# Antibody Fv variants against a heavy-metal-associated domain

The starting design is an antibody Fv modelled against a heavy-metal-associated domain-containing protein from Betaproteobacteria. All structures and binding outcomes described here come from computation, not measurement.

Target: MYQFNVEGMTCDHCAASITRSVQSVDPKAAVAVDIPSEQVRVETARSLADIEAAIVEAGYTVNSRHD

Starting design: VH: EVQLVQSGAEVKKPGESLKISCKGSGYKFAYSRIGWVRQMPGKGLEWMGMIRVRFSEIYYSEKFKVQVTISADKSISTAYLQWSSLKASDTAMYYCARIILGGPNKTLYWGQGTLVTVSS VL: DIVMTQTPLSLSVTPGQPASISCRSSQSLLDDDGDQLLHWYLQKPGQSPQLLIYEASYRASGVPDRFSGSGSGTDFTLKISRVEAEDVGVYYCMQSLEAPLTFGQGTKVEIK

In silico complex, binder last:
Amino acid sequence: MYQFNVEGMTCDHCAASITRSVQSVDPKAAVAVDIPSEQVRVETARSLADIEAAIVEAGYTVNSRHD
Amino acid sequence: EVQLVQSGAEVKKPGESLKISCKGSGYKFAYSRIGWVRQMPGKGLEWMGMIRVRFSEIYYSEKFKVQVTISADKSISTAYLQWSSLKASDTAMYYCARIILGGPNKTLYWGQGTLVTVSS
Amino acid sequence: DIVMTQTPLSLSVTPGQPASISCRSSQSLLDDDGDQLLHWYLQKPGQSPQLLIYEASYRASGVPDRFSGSGSGTDFTLKISRVEAEDVGVYYCMQSLEAPLTFGQGTKVEIK
Repeated sequence: MYQFNVEGMTCDHCAASITRSVQSVDPKAAVAVDIPSEQVRVETARSLADIEAAIVEAGYTVNSRHD
Repeated sequence: EVQLVQSGAEVKKPGESLKISCKGSGYKFAYSRIGWVRQMPGKGLEWMGMIRVRFSEIYYSEKFKVQVTISADKSISTAYLQWSSLKASDTAMYYCARIILGGPNKTLYWGQGTLVTVSS
Repeated sequence: DIVMTQTPLSLSVTPGQPASISCRSSQSLLDDDGDQLLHWYLQKPGQSPQLLIYEASYRASGVPDRFSGSGSGTDFTLKISRVEAEDVGVYYCMQSLEAPLTFGQGTKVEIK
């Protein structure tokens, strides 16, 4: 389980956009997005850096991360 | 701020090799998609291909797949476009772009362009 | 490859008058999330292309509200409510639904 503080989640489809990008890296990933708290949680077999890259590729800024 | 700075203009002869560069700053370059776009003199924009830097995944348009090589060196935040043997028809402006296809900042962040002139 | 067709290829507009540019794609640009993956760029003389409109209808940051985009599926329109001298250049539509990314042929806008 990885947790990211993610800046810029201000739109209704942000959760879907992030989920799609993360799942382009790991199709089996479970993604939970909490827009009010600016948190994204990801359950995956892939590395922290791979998932962070997917979030940044989707157009969001990652301020912090936890595993 | 996001910036892409390309290498300078090139004047080459047919048959010579060339590698042009695109250096990114103001963001995590290793976590980006970098694309290349050709614009022939007086013509429109043509997508050449892209690289997902973290994953070393390279996607070429069919027209360019055997004509150029796309690469990146994430240790120096730089993407490359290269030819093993230039032709006069390669004379064009070449742009790199950071590709953001989702989220609140959807855009291409374009480099300033590299003019390549190939003539005998 | 998705083919993008712009009309007209050239516009000559009196300052202060409206302009309209059409872009048609060879297939729907609607993605699974309901987003129209069609974008508009302006390339001013001697400059790199700049984003005007993303996802068919959203203005990019810093773009004046005289620019608007509309459309869905395969038919999209960029409108400039009052053309100004700084709006001169070539306008391109681009699709981002699938690789390879493809551009329309461009529409050159001039002041007459």

Residues are numbered sequentially along each chain, not by an antibody scheme. VH sits mainly on the target helix that carries A49 to A58. VH Y31 rests against target E52, A53 and V56, while VH R33 and R52 form salt bridges with target E57. VH R54 lies on target A49 and A53 and pairs with D50, and VH F55 contacts target V25, D50 and A53. VH K28 pairs with target E52 but also lies near the like-charged R65.

In CDR-H3, VH G103 makes a backbone hydrogen bond with target A58, and VH P104 leans on target Y60. VL contributes a salt bridge from its D33 to target R20.

## VH positions 55 and 102

The first candidate changes F to R at VH position 55, and predicted binding is much weaker. The phenylalanine ring lies against target V25, D50 and A53, whereas the variant cannot be placed reliably on the target. A charged side chain probably suits this partly nonpolar patch poorly, even with an aspartate nearby.

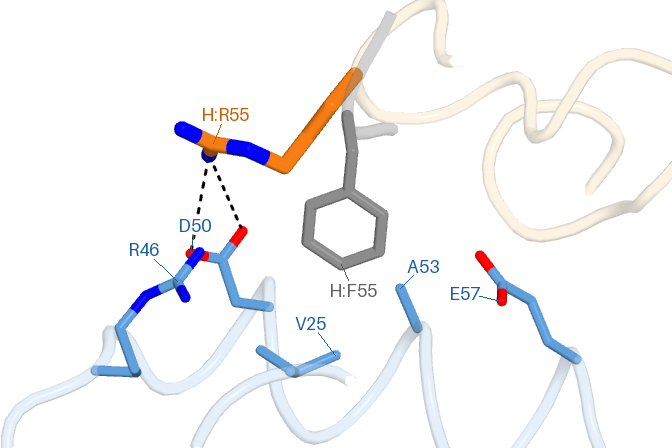
F to R at VH position 55, with the old side chain in gray, the new one in orange and target V25, R46, D50, A53 and E57 in blue. The close-ups each come from a single predicted structure, whose polar contacts are dashed; the text follows the consensus of the predictions, so the two can differ.

Changing G to V at VH position 102 gives a predicted loss against the starting design. Glycine only grazes target S17, A58 and G59. Valine presses on A58, and VH I100 gains contact with G59, but VH F55 loses contact with target A53. The branched side chain may shift how the Fv sits.

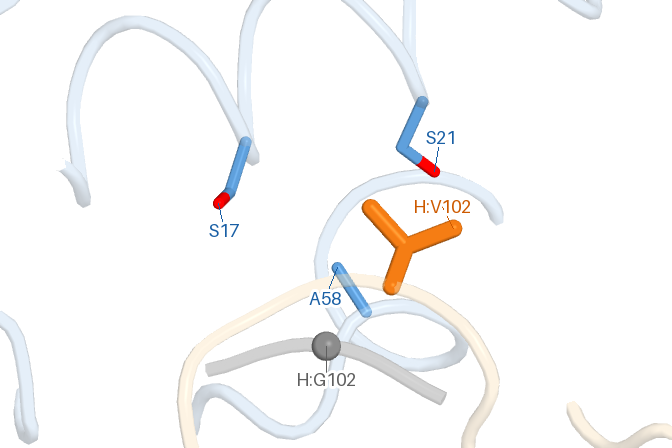
G to V at VH position 102, beside target S17, S21 and A58.

A candidate combining F to D at VH position 55 with G to F at VH position 102 ranks far lower. No dependable complex emerges. Aspartate would replace the ring with a negative charge near target D50, and phenylalanine might crowd CDR-H3, but their effects cannot be separated.

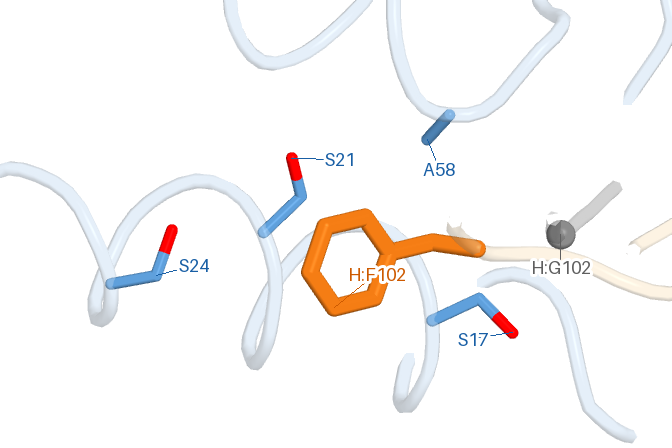
G to F at VH position 102, with target S17, S21, S24 and A58.

Pairing F to R at VH position 55 with E to D at VL position 55 is computed to be highly unfavorable. VL E55 has no consistent target contact beforehand, and the variant's placement is uncertain. The VH mutation causes a large predicted loss alone, so this result says little about the VL mutation.

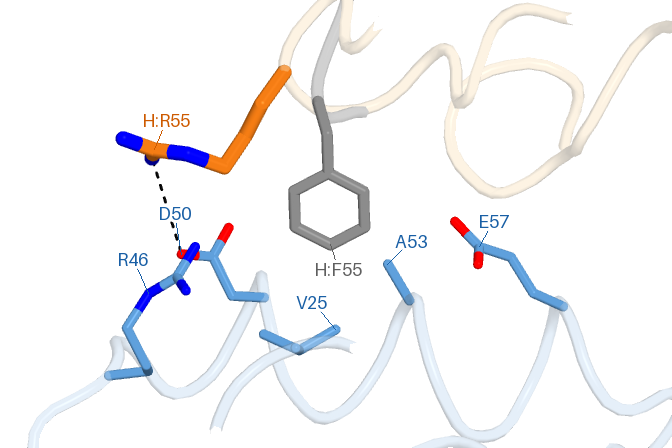
F to R at VH position 55 in the paired candidate, near target V25, D50 and A53.

With F to I at VH position 55, predicted binding is sharply reduced. Isoleucine is nonpolar, yet it too leaves the Fv without a well-defined position. Hydrophobicity alone appears insufficient: spanning target V25, D50 and A53 may take the reach and flat face of a ring. The starting design remains the best design so far.

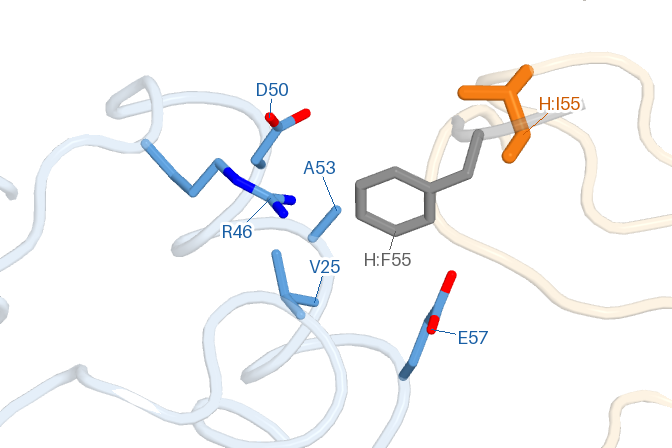
F to I at VH position 55, facing target V25, D50 and A53.

## CDR-H3 and CDR-L1

The next candidate carries I to H at VH position 100 and D to F at VL position 33, and it ranks lower. Isoleucine only brushes target E57, A58 and G59, while histidine sits against G59 and hydrogen-bonds to its backbone. VL F33 exchanges the salt bridge with target R20 for packing against A16, T19 and R20. These contacts alone do not show which mutation is responsible.

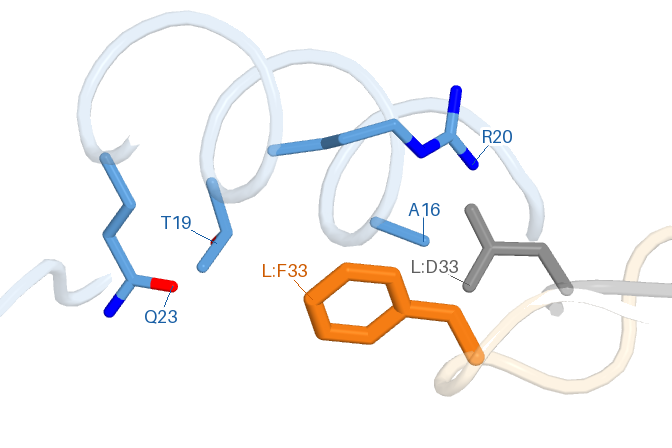
D to F at VL position 33, with target A16, T19, R20 and Q23.

Mutating G to L at VH position 103 weakens predicted binding. The glycine backbone hydrogen-bonds to that of target A58, and the leucine variant has no trustworthy binding geometry. The loop may need glycine's small size or conformational freedom to approach this closely.

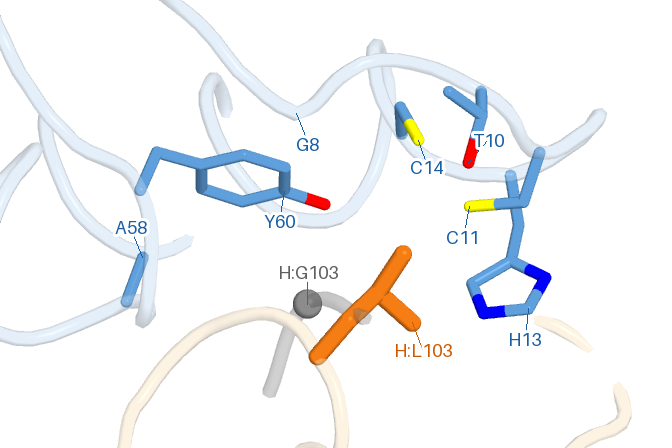
G to L at VH position 103, overlaid on the earlier design's pose, near target G8, H13, A58 and Y60.

R to Q at VH position 98 leaves predicted binding essentially unchanged. Arginine has only a glancing contact with target V56, and glutamine makes no lasting one. Elsewhere, VH N105 gains packing and hydrogen bonding with target G59, while VH K28 loses both its salt bridge with target E52 and its proximity to R65. These shifts may offset one another, and the mutation is not kept.

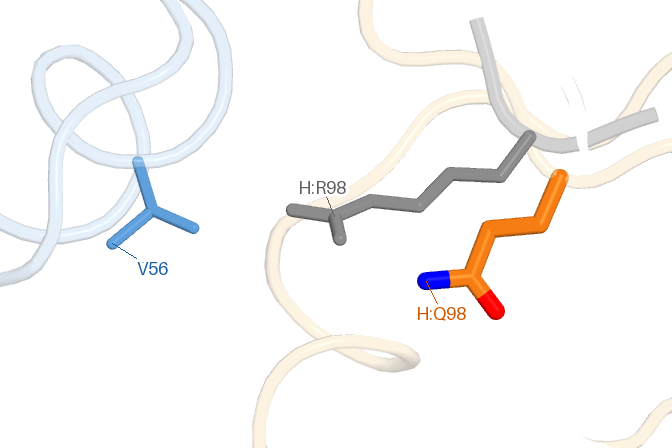
R to Q at VH position 98, beside target V56.

On its own, D to F at VL position 33 produces a predicted gain and becomes part of the best design so far. The salt bridge with target R20 gives way to a ring lying on A16 and R20. Alanine's methyl group and arginine's long side chain plausibly offer a surface that is worth more than an exposed ion pair. This result also points to VH H100 as the liability in the earlier combination.

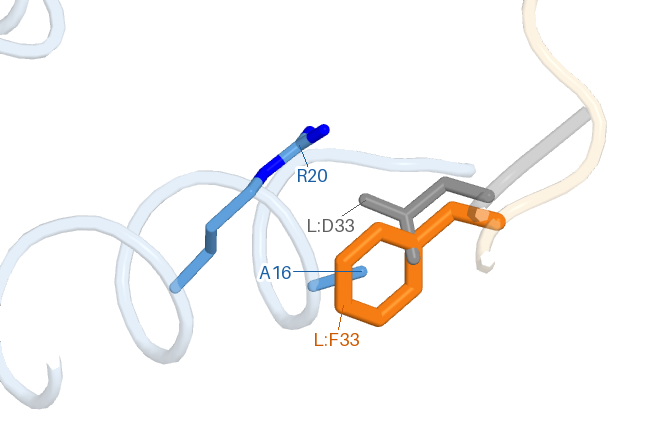
D to F at VL position 33, with target A16 and R20.

## The VH loops along target A49 to A58

With VL F33 in place, Y to F at VH position 31 ranks about level and is not adopted. Either ring contacts target E52, A53 and V56, which suggests that the tyrosine hydroxyl contributes little.

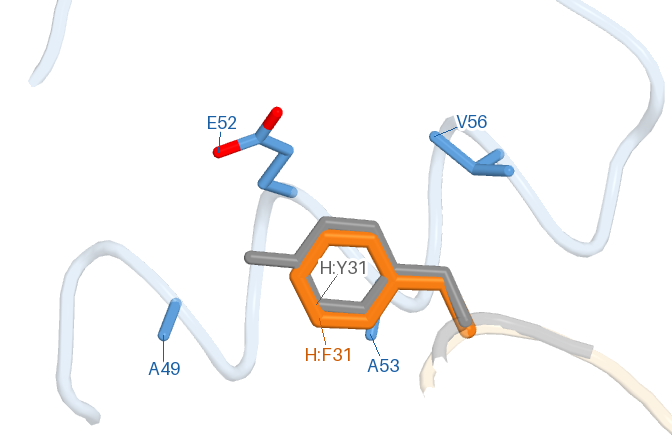
Y to F at VH position 31, alongside target A49, E52, A53 and V56.

G to N at VH position 102 is computed to be roughly neutral, so glycine stays. Where glycine makes only marginal contact, asparagine rests on target A58 and hydrogen-bonds to R20, and VH I100 meets target G59. The cost of desolvating the amide or restricting the loop may cancel these additions.

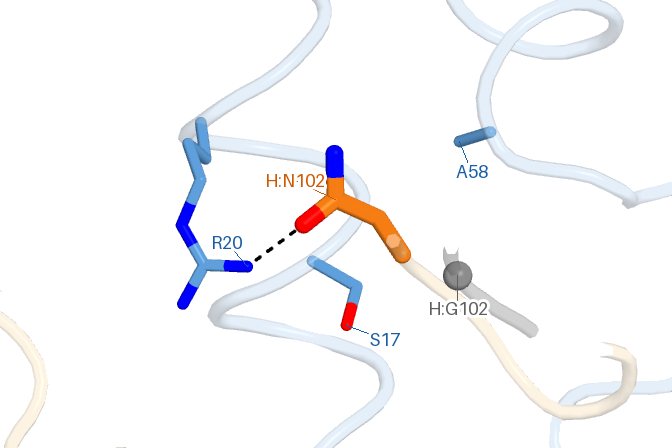
G to N at VH position 102, with target S17, R20 and A58.

After R to Q at VH position 33, predicted binding is about the same, and the mutation is set aside. Glutamine still lies against target E57 but cannot form the salt bridge. A positive charge seems dispensable here, perhaps because VH R52 also pairs with that glutamate.

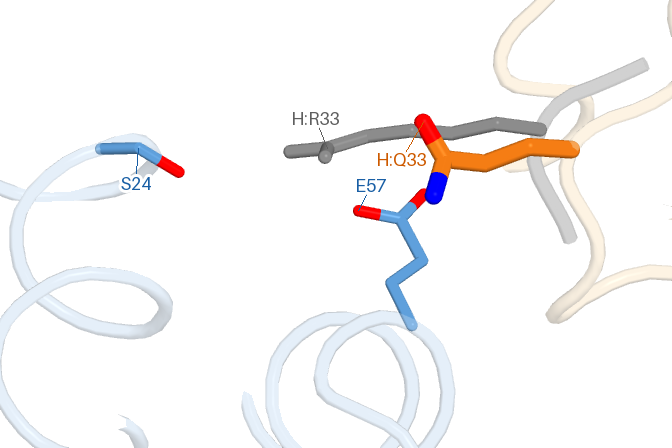
R to Q at VH position 33, near target S24 and E57.

Together, F to K at VH position 55 and G to S at VH position 102 bring a large predicted loss. The ring that covers target V25, D50 and A53 is gone, and the Fv finds no reliable orientation. This matches the other replacements of VH F55, although a contribution from serine cannot be excluded.

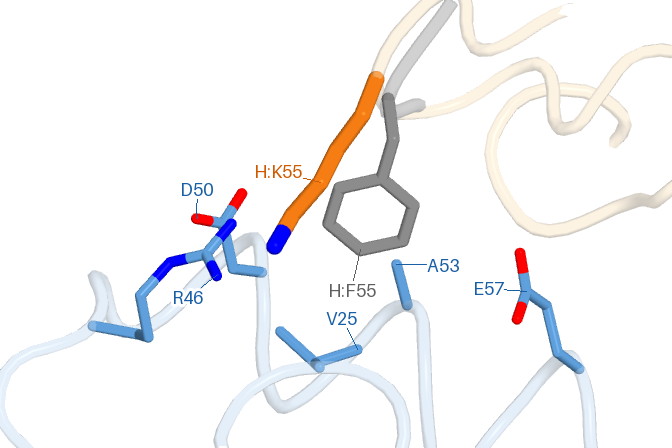
F to K at VH position 55, overlaid on the earlier design's pose, with target V25, D50 and A53.

## CDR-L1 near target H13

D to F at VL position 35 improves predicted binding and joins VL F33 in the best design so far. Aspartate scarcely reaches target H13 and R20, whereas phenylalanine settles against H13 and A16. VL F33 now extends to target T19, and VL E55 contacts and hydrogen-bonds to target H13. The neighboring rings appear to form a broader nonpolar surface that seats VL against this helix.

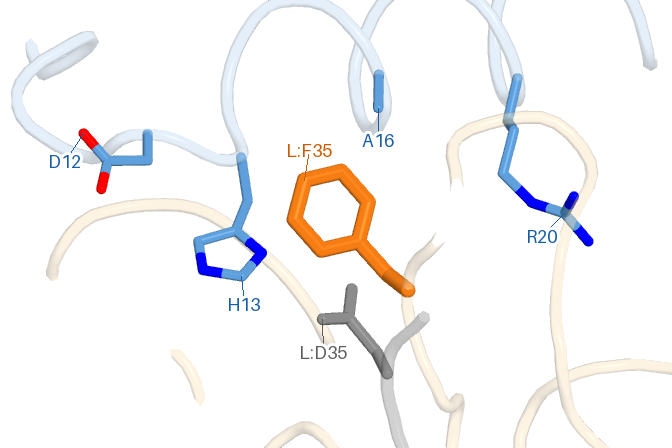
D to F at VL position 35, with target D12, H13, A16 and R20.

## CDR-H1 and CDR-H2 around target D50 and E57

Changing R to K at VH position 52 makes predicted binding far weaker. Arginine hydrogen-bonds to target S24 and forms a salt bridge with E57, while lysine holds neither. VH F55 also loses its packing on target V25, D50 and A53. New contacts do not compensate: VH R33 pairs with target E57, VH R54 leans on target D50, and VH R98 bonds to the backbone of target V56. Since the charge is conserved, arginine's broad guanidinium group is probably what holds this loop in place.

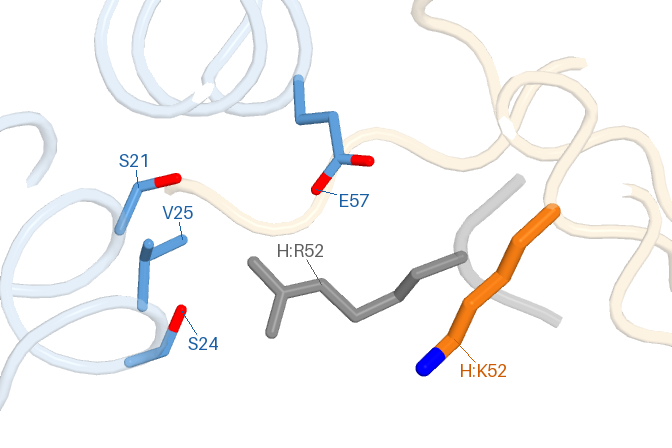
R to K at VH position 52, with target S21, S24, V25 and E57.

S to I at VH position 32 is computed to be unfavorable. Serine skims target E57, and isoleucine does little more at V56 and E57. The larger changes are in CDR-H3, where VH R98 gains a hydrogen bond to the backbone of target V56 and VH I100 meets target A58 and G59. Meanwhile, VH G102 and G103 lose their backbone hydrogen bonds to target A58 and Y60, respectively, and VH P104 leaves target G8. The added bulk may displace the loop tip indirectly.

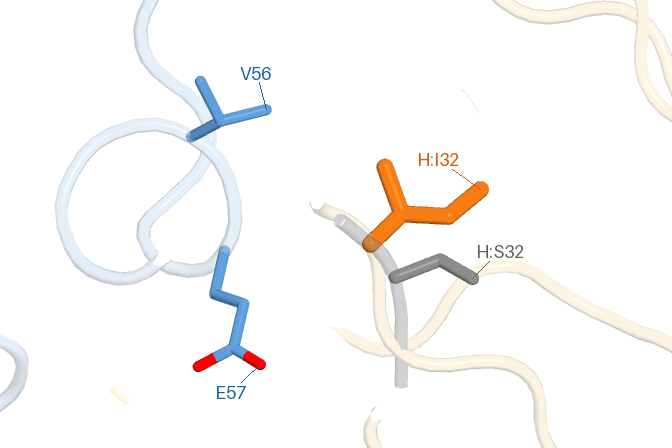
S to I at VH position 32, near target V56 and E57.

A candidate with R to K at VH position 33 and R to Y at VH position 54 ranks higher, and both mutations are kept. Lysine lies against target E57, as arginine does in the preceding best design. Tyrosine gives up the contact with target A49 and the salt bridge with D50, but hydrogen-bonds to D50 and rests on both D50 and A53. VH F55 also reaches target A54, while VH Y31 loses contact with target E52. A ring with a polar tip plausibly suits this mixed surface, although neither mutation is tested alone.

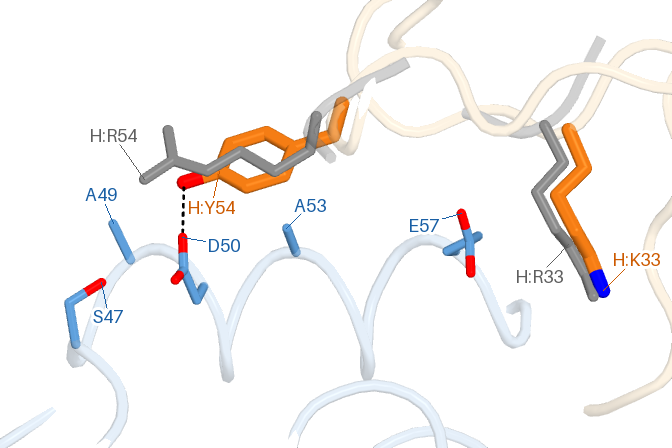
R to Y at VH position 54 and R to K at VH position 33, with target A49, D50, A53 and E57.

## The complete interface

The best design overall carries VH K33 and Y54 with VL F33 and F35. It ranks far higher than the starting design, and its interface is predicted with confidence.

Final design: VH: EVQLVQSGAEVKKPGESLKISCKGSGYKFAYSKIGWVRQMPGKGLEWMGMIRVYFSEIYYSEKFKVQVTISADKSISTAYLQWSSLKASDTAMYYCARIILGGPNKTLYWGQGTLVTVSS VL: DIVMTQTPLSLSVTPGQPASISCRSSQSLLDDFGFQLLHWYLQKPGQSPQLLIYEASYRASGVPDRFSGSGSGTDFTLKISRVEAEDVGVYYCMQSLEAPLTFGQGTKVEIK

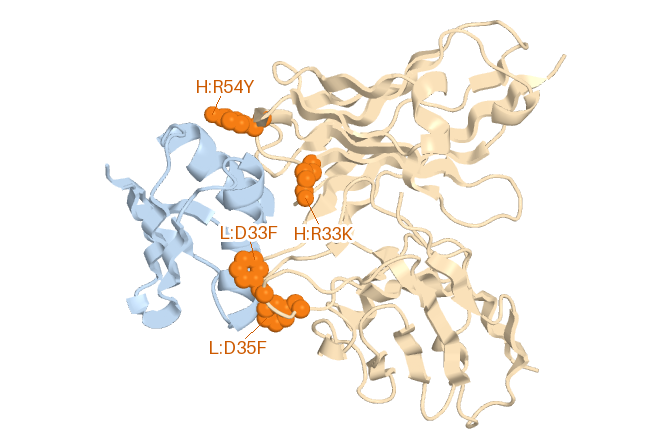
The whole final complex, with the target in pale blue, the Fv in pale orange and side chains that differ from the start as orange spheres.

The predictions favor a binder anchored by CDR-H2, with phenylalanine at VH position 55 over target V25, D50, A53 and A54, and arginine at VH position 52 linking target S24 and E57. They also favor phenylalanine over aspartate at VL positions 33 and 35, covering target H13, A16, T19 and R20. VH Y54, facing target D50, and VH K33, facing target E57, are favored as a pair. VH position 31 accepts tyrosine or phenylalanine, and VH position 33 tolerates neutral glutamine.

CDR-H3 meets target A58 and Y60 through its backbone, and the predictions support keeping VH G102 and G103, with asparagine tolerated at position 102. They argue against valine there, leucine at VH position 103, isoleucine at VH position 32 and probably histidine at VH position 100. Most strongly, they disfavor lysine in place of VH R52 and a charged residue or isoleucine in place of VH F55.